# Designing a minibinder for a helix-turn-helix domain protein

The target is a helix-turn-helix domain protein from Pseudomonadota.

Target sequence: MTFSKNLVAKRLKEARLKAKLSQKKLGIAAGIDEFTSSARMNQYETGKHIPDLLTLKQIAKVLNVPISYFYAEDDLIAEILIYTEKMNKVNRAKLLRYIQSL

Starting binder: DEEEDEEEEIEIENAIEMAEEGGDLDASQLTLLKKGLKILRALRRGRATAKQRRRLKRIRRVLRRIARRMSQ

Structure prediction before any mutation:
């Protein structure tokens, strides 16, 4: 889906830069072959290709973001997903209750 | 500022790695990227000399242009 390729590309670049990783280093850490890592990651980040789900899960694990982050159209929602993923269960439940009271 | 310097460093490292995988850069451009990366790393560690800061100021625009071209 063309929409998903552009959004995944944007989120991938944002998270990679925050992780202070080159495309090659991220790709290697995510299990991509070292000799094609730079090229494959650049294709994902320019929106030329979308990574398959398993590859995206490995990338998400390296970047310490939930896989849902890559599909969040709203920038604030994407940021909220990152912070709430890091919360413990008790605090996440408190946050949900607060949100429901708005 | 420091966050912009860190991102610039990562993008230059990225360009070097792409060029070494078979990217289309000549040897002088690759050398310039490597020099720039060294200076940016020294800046982040608080070890950049006045000479290095002046050199970076002269080449920074060219470094950014090369890195941008490699990511397209």
């Amino acid at each position: 889906m063309t929409f998903s390729k552009n959004l995944v590309a944007k989120r991938l670049k944002e998270a990679r830069l925050k992780a202070k990783l080159s495309q090659k280093k991220l790709g290697i850490a995510a299990g991509i072959d070292e000799f094609t890592s730079s090229a494959r990651m650049n294709q994902y980040e320019t929106g030329k290709h979308i990574p398959d789900l398993l590859t995206l899960k490995q990338i998400a694990k390296v970047l310490n973001v939930p896989i849902s982050y890559f599909y969040a159209e709203d920038d604030l929602i994407a940021e909220i997903l990152i912070y709430t993923e890091k919360m413990n269960k008790v605090n996440r439940a408190k946050l949900l209750r607060y949100i429901q009271s708005l | 500022d420091e966050e912009e310097d860190e991102e610039e460093e990562i993008e230059i490292e990225n360009a070097i790695e792409m060029a070494e995988e078979g990217g289309d850069l000549d040897a002088s451009q690759l050398t310039l990227l490597k020099k720039g990366l060294k200076i940016l790393r020294a800046l982040r560690r608080g070890r950049a000399t006045a000479k290095q800061r002046r050199r970076l100021k002269r080449i920074r625009r060219v470094l950014r242009r090369i890195a941008r071209r490699m990511s397209q």

Nothing here is measured in a laboratory: all structures and effects on binding are computed predictions.

## The binder's first helix

Problem. Ile10Ser + Asn14His + Met18His alters the starting binder, which has no reliable pose from which to read contacts. Is the predicted effect on affinity positive, negative, or null?

Solution. Negative. The mutant also lacks a settled pose, so contacts cannot explain the loss. The starting binder remains the current lead.

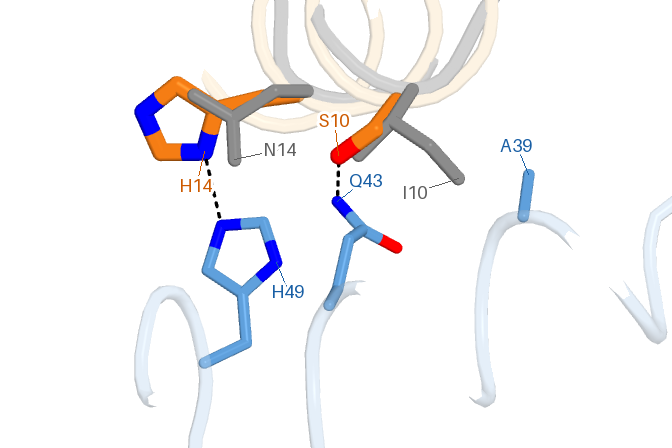
Ile10Ser and Asn14His are overlaid near target Ala39, Gln43 and His49, with old side chains gray, new ones orange and target residues blue. These views use one predicted model apiece and draw its polar contacts as dashes; the discussion ignores those that don't recur across predictions.

Problem. Met18Leu replaces a methionine whose partners are unknown. What does it do to the modelled strength of the complex?

Solution. Strengthens it, and this mutant becomes the current lead. A defined pose appears, with Leu18 against target Ser38 and Asn42. Branched and less flexible than methionine, leucine may settle more readily on this surface.

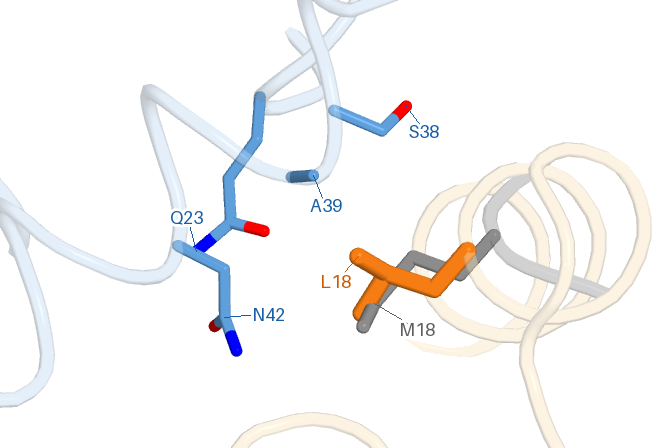
Met18Leu is shown with target Gln23, Ser38, Ala39 and Asn42.

Problem. Binder Glu7 grazes target Leu17, Glu11 touches that leucine and forms a salt bridge with target Arg16, and Leu18 meets target Ser38 and Asn42. For Glu7Arg + Glu11Ile + Leu18Gln, which way does predicted binding move?

Solution. Steeply downward, and the pose becomes uncertain. Removing acids near a basic patch and making position 18 polar could both contribute.

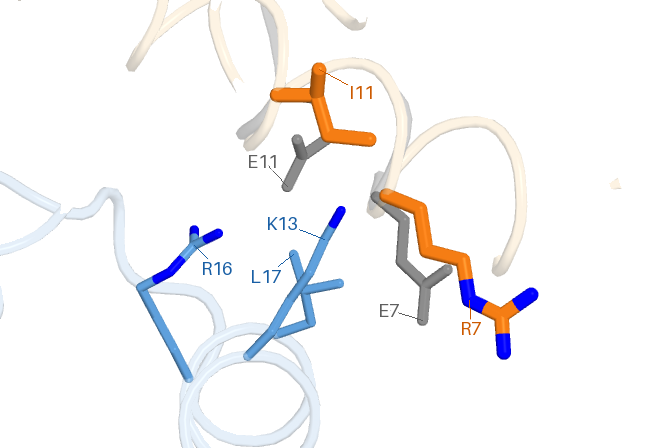
Glu7Arg and Glu11Ile are overlaid near target Lys13, Arg16 and Leu17.

Problem. Binder Ile10 rests on target Lys20, and Glu11 pairs with target Arg16. Binder Glu21 pairs with target Lys24 and hydrogen-bonds to target Ser38 and Ala39. Up, down, or flat: how does Ile10Asn + Glu11Gln + Glu21Val affect computed binding?

Solution. Far down, with no dependable pose. Losing the salt bridges is a plausible cause, and valine's side chain cannot accept hydrogen bonds, but no single edit can be blamed.

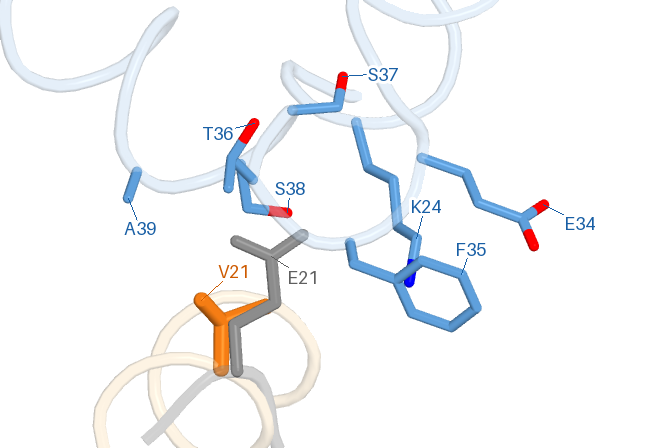
Glu21Val is overlaid near target Lys24, Thr36, Ser38 and Ala39.

Problem. Binder Asn14 hydrogen-bonds to target Gln23, between Glu11 at target Arg16 and Leu18 at target Ser38 and Asn42. In your opinion, does Glu11Phe + Asn14Thr + Leu18Ser push predicted affinity up or down?

Solution. Sharply down. The binder cannot be placed reliably, perhaps because charge pairing, hydrogen bonding and nonpolar packing are disturbed together.

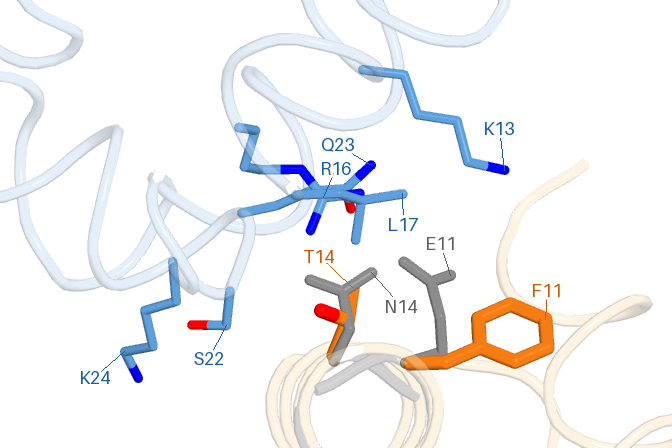
Glu11Phe and Asn14Thr are overlaid near target Arg16, Leu17 and Gln23.

## Around target Lys20, Gln23 and Lys24

Problem. Binder Glu6 and Ile10 both lie against target Lys20, with Glu6 forming a salt bridge. Is the expected effect of Glu6Ala + Ile10Val on affinity positive, negative, or null?

Solution. Negative, and the pose is unresolved. Both side chains shrink, which may leave the lysine less well covered.

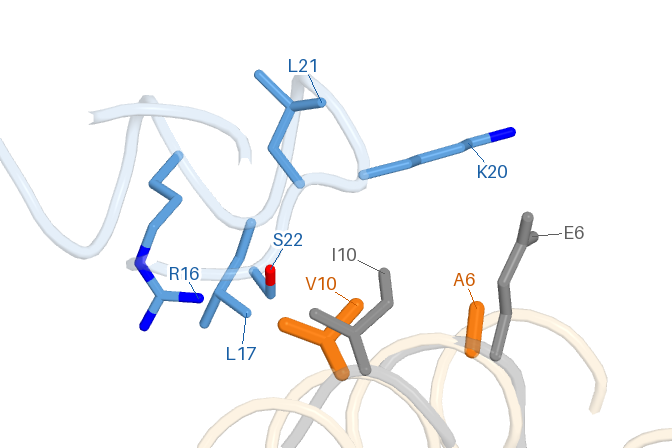
Glu6Ala and Ile10Val are overlaid near target Leu17 and Lys20.

Problem. Binder Asn14 hydrogen-bonds to both the backbone and side chain of target Gln23. What does Asn14Asp do to the predicted strength of the complex?

Solution. Weakens it greatly, leaving no trustworthy pose. Aspartate keeps asparagine's shape but trades a hydrogen-bond donor for a negative charge, which may suit these particular neighbours poorly.

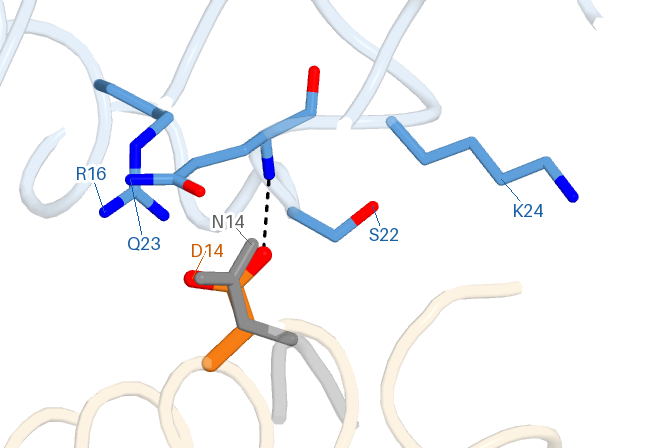
Asn14Asp is shown with target Arg16, Ser22, Gln23 and Lys24.

Problem. Binder Asn14 engages target Gln23, while Glu17 hydrogen-bonds to target Ser22 and leans on target Lys24. For Asn14Asp + Glu17Asp, indicate the direction of any change in modelled binding.

Solution. Upward, and both edits join the current lead. Asp14 forms a salt bridge with target Arg16 and keeps the hydrogen bond to the Gln23 backbone, while Asp17 stays against target Lys24. Binder Ile10 gains target Leu17, and Glu21 gains target Phe35.

Since Asn14Asp alone is harmful, its effect depends on position 17. A shorter acid one helical turn away may let Asp14 settle beside the arginine, though Glu17Asp is untested alone.

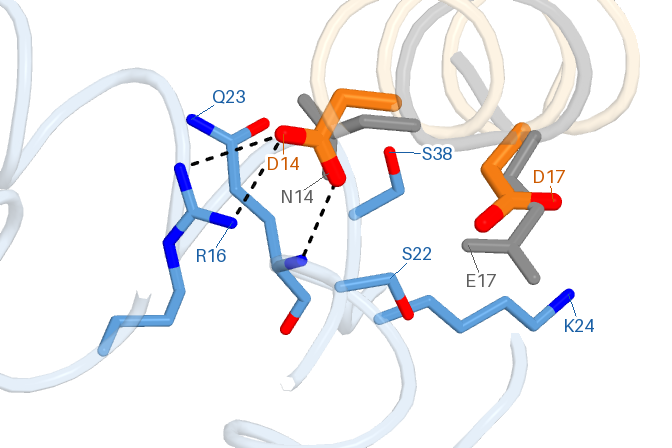
Asn14Asp and Glu17Asp are shown with target Arg16, Ser22, Gln23 and Lys24.

Problem. Binder Ile10 now touches target Leu17 and Lys20. Up, down, or flat: how does Ile10Val affect predicted binding?

Solution. Down. Valine reaches the same partners, but with one carbon fewer it probably fills the space less well. Binder Glu21 also loses contact with target Phe35.

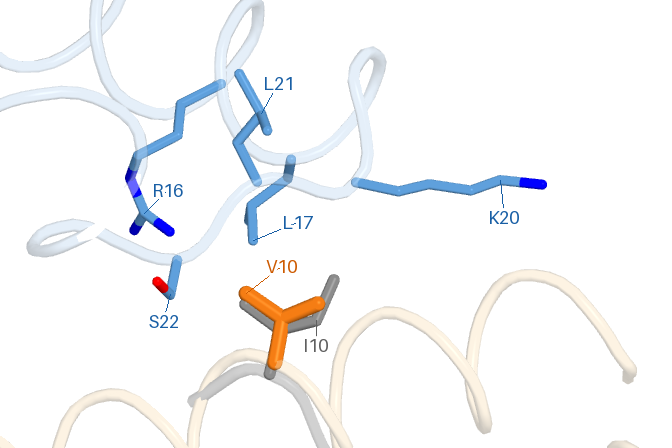
Ile10Val is shown with target Leu17 and Lys20.

## The third helix and the first helix's face

Problem. Gln52, in the binder's third helix, has no consistent target partner. Would you expect Gln52Glu to push affinity up or down?

Solution. Neither direction, it seems: the prediction is about the same, and the current lead stays. Glu52 also lacks a partner, which probably explains why the added charge matters little.

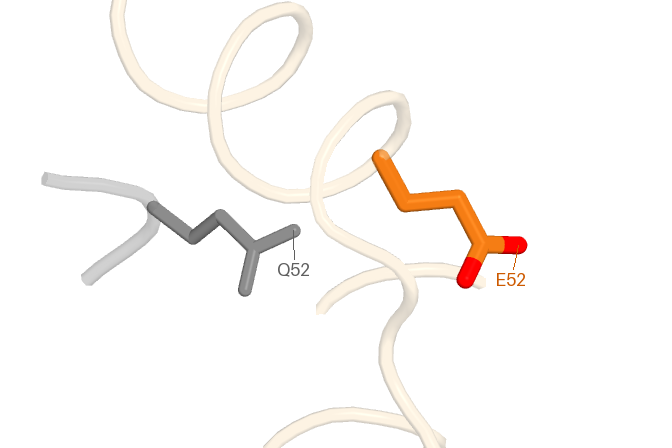
Gln52Glu is overlaid with no target residue close enough to draw.

Problem. Binder Ile10 sits against target Leu17 and Lys20, while Glu11 has no persistent contact in the current lead. Is the computed effect of Ile10Val + Glu11Gln on affinity positive, negative, or null?

Solution. Strongly negative, with no clear pose. The loss exceeds that of Ile10Val alone, suggesting that Glu11's charge helps near the basic target surface even without a fixed salt bridge.

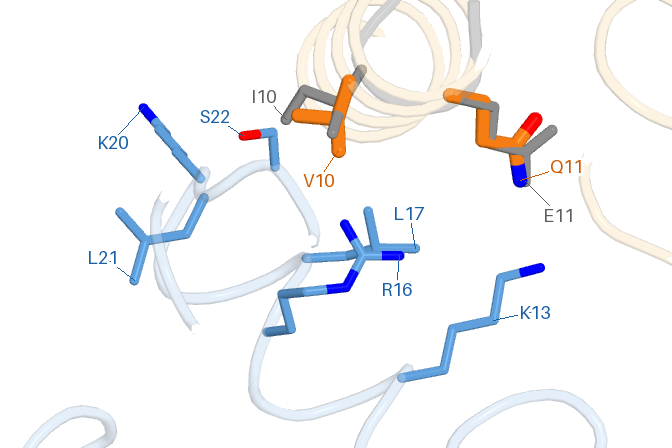
Ile10Val and Glu11Gln are overlaid near target Lys13, Arg16, Leu17 and Lys20.

Problem. Binder Glu6 pairs with target Lys20, whereas terminal Asp1 and third-helix Ser71 have no regular partners. What does Asp1Asn + Glu6Ala + Ser71Gln do to the modelled strength of the complex?

Solution. Strengthens it, so all three edits carry forward. Asn1 and Ala6 make no lasting contact, and Gln71 only brushes target Lys13, Asn42 and Thr46. The Glu6 salt bridge appears dispensable, but the contacts do not clearly explain the gain.

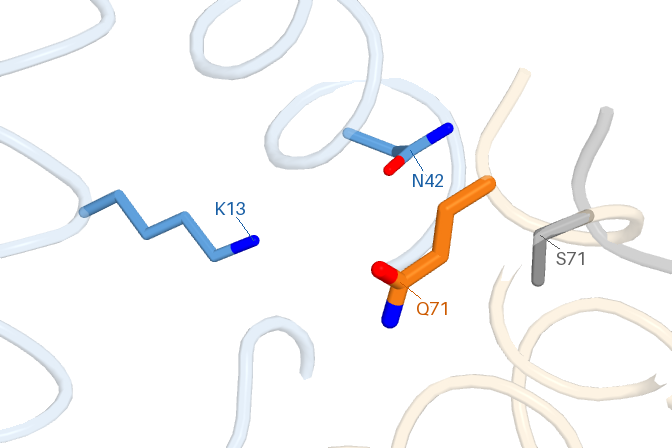
Ser71Gln is shown with target Lys13 and Asn42.

Problem. Binder Glu13 touches target Ser22 and pairs with target Lys25, while Gln71 skims target Lys13, Asn42 and Thr46. For Glu13Lys + Gln71Lys, which way does predicted binding move?

Solution. Far downward, with no reliable placement. Both edits put positive charge near target lysines, so repulsion from either is plausible.

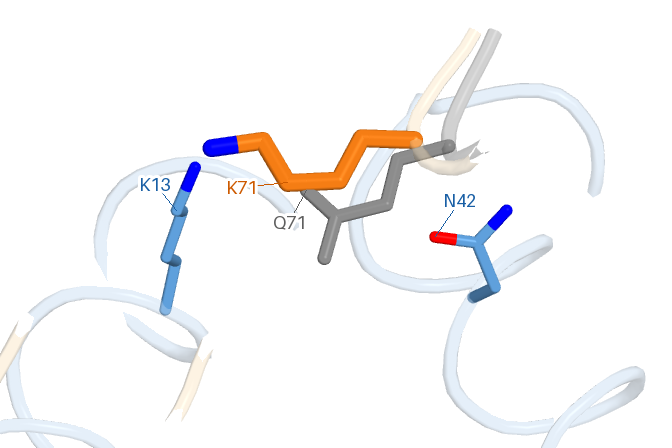
Gln71Lys is overlaid near target Lys13 and Asn42.

## The target's Ser38 patch and positions beyond it

Problem. Binder Leu18 rests against target Ser38 and Asn42. Up, down, or flat: how does Leu18Ser affect computed binding?

Solution. Down by a wide margin. Ser18 hardly reaches target Ser38, and binder Glu21 loses its hydrogen bond to that residue's side chain. This isolated edit suggests that position 18 needs nonpolar bulk, even against polar partners.

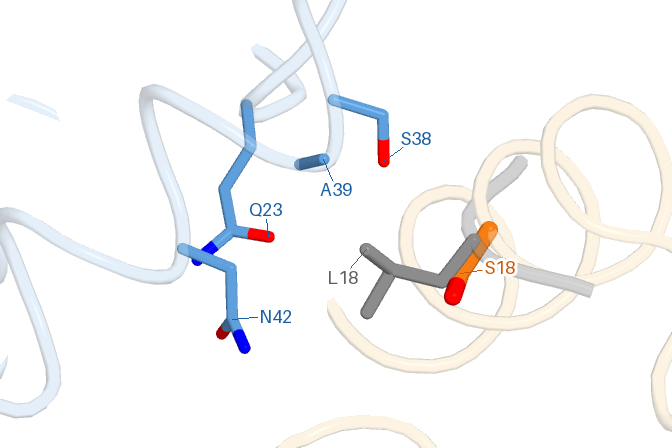
Leu18Ser is shown with target Gln23, Ser38, Ala39 and Asn42.

Problem. Binder Leu43, in a loop, and Arg60, in the third helix, have no stable target contacts. In your view, does Leu43Val + Arg60Met push predicted affinity up or down?

Solution. Up, making this mutant the current lead. Neither new residue engages the target, yet the interface shifts. Binder Glu11 pairs with target Lys13, and Leu18 trades packing against target Ser38 for a backbone hydrogen bond to it and contact with target Ala39. Binder Glu13 loses target Ser22 and Lys25. The benefit is presumably indirect, perhaps through how the binder's helices sit together.

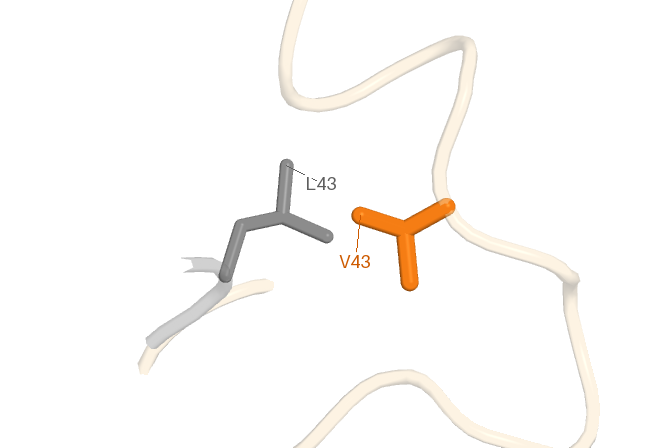
Leu43Val is overlaid with no target residue close enough to draw.

Problem. Binder Ile10 contacts target Leu17 and Lys20, while nearby Ile12 has no regular target partner. Is the predicted effect of Ile10Val + Ile12Phe on affinity positive, negative, or null?

Solution. Strongly negative. Val10 keeps both partners and adds target Leu21, while Phe12 finds none. The newly gained contacts of binder Glu11 and Leu18 disappear. Valine is already unfavorable alone, and bulky phenylalanine may additionally shift the helix.

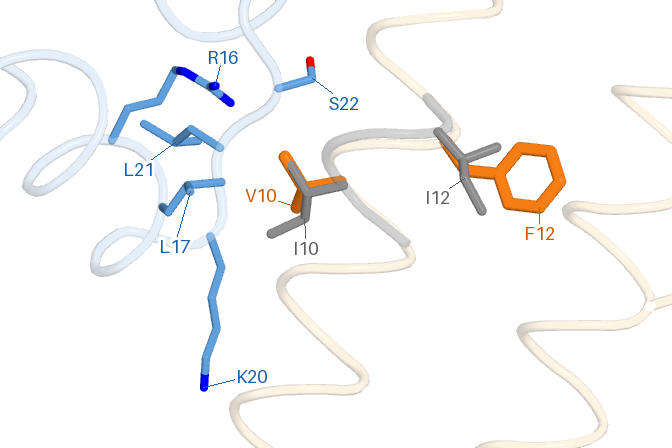
Ile10Val and Ile12Phe are shown with target Leu17, Lys20 and Leu21.

## The whole interface

The best design carries Asp1Asn + Glu6Ala + Asn14Asp + Glu17Asp + Met18Leu + Leu43Val + Arg60Met + Ser71Gln. It has a confidently modelled interface and is predicted to bind far better than the starting binder.

Final sequence: NEEEDAEEEIEIEDAIDLAEEGGDLDASQLTLLKKGLKILRAVRRGRATAKQRRRLKRIMRVLRRIARRMQQ

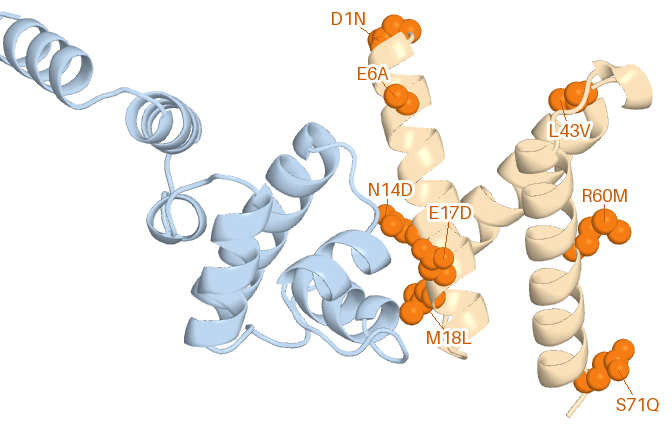
The final complex shows the target in pale blue and the binder in pale orange, with changed side chains as orange spheres.

The predictions favor an acidic first helix with well-sized nonpolar side chains. Binder Glu11, Asp14 and Glu21 pair with target Lys13, Arg16 and Lys24, respectively. Asp14 also hydrogen-bonds to the target backbone at Gln23, and Glu21 does so at Ser38 and Ala39. Asp14 is favored only alongside Asp17, which lies against target Lys24.

For packing, the predictions prefer isoleucine at binder position 10, against target Leu17 and Lys20, and leucine at 18, against target Ala39 and Asn42. Binder Glu7 adds contact with target Leu17, and second-helix Gln29 hydrogen-bonds to target Asn42, though neither is tested alone.

They disfavor shrinking binder Ile10, making Leu18 small or polar, and combinations that remove Glu11's charge or add positive charge near the target's basic residues. Positions outside the interface also deserve attention, since edits there can improve predicted binding.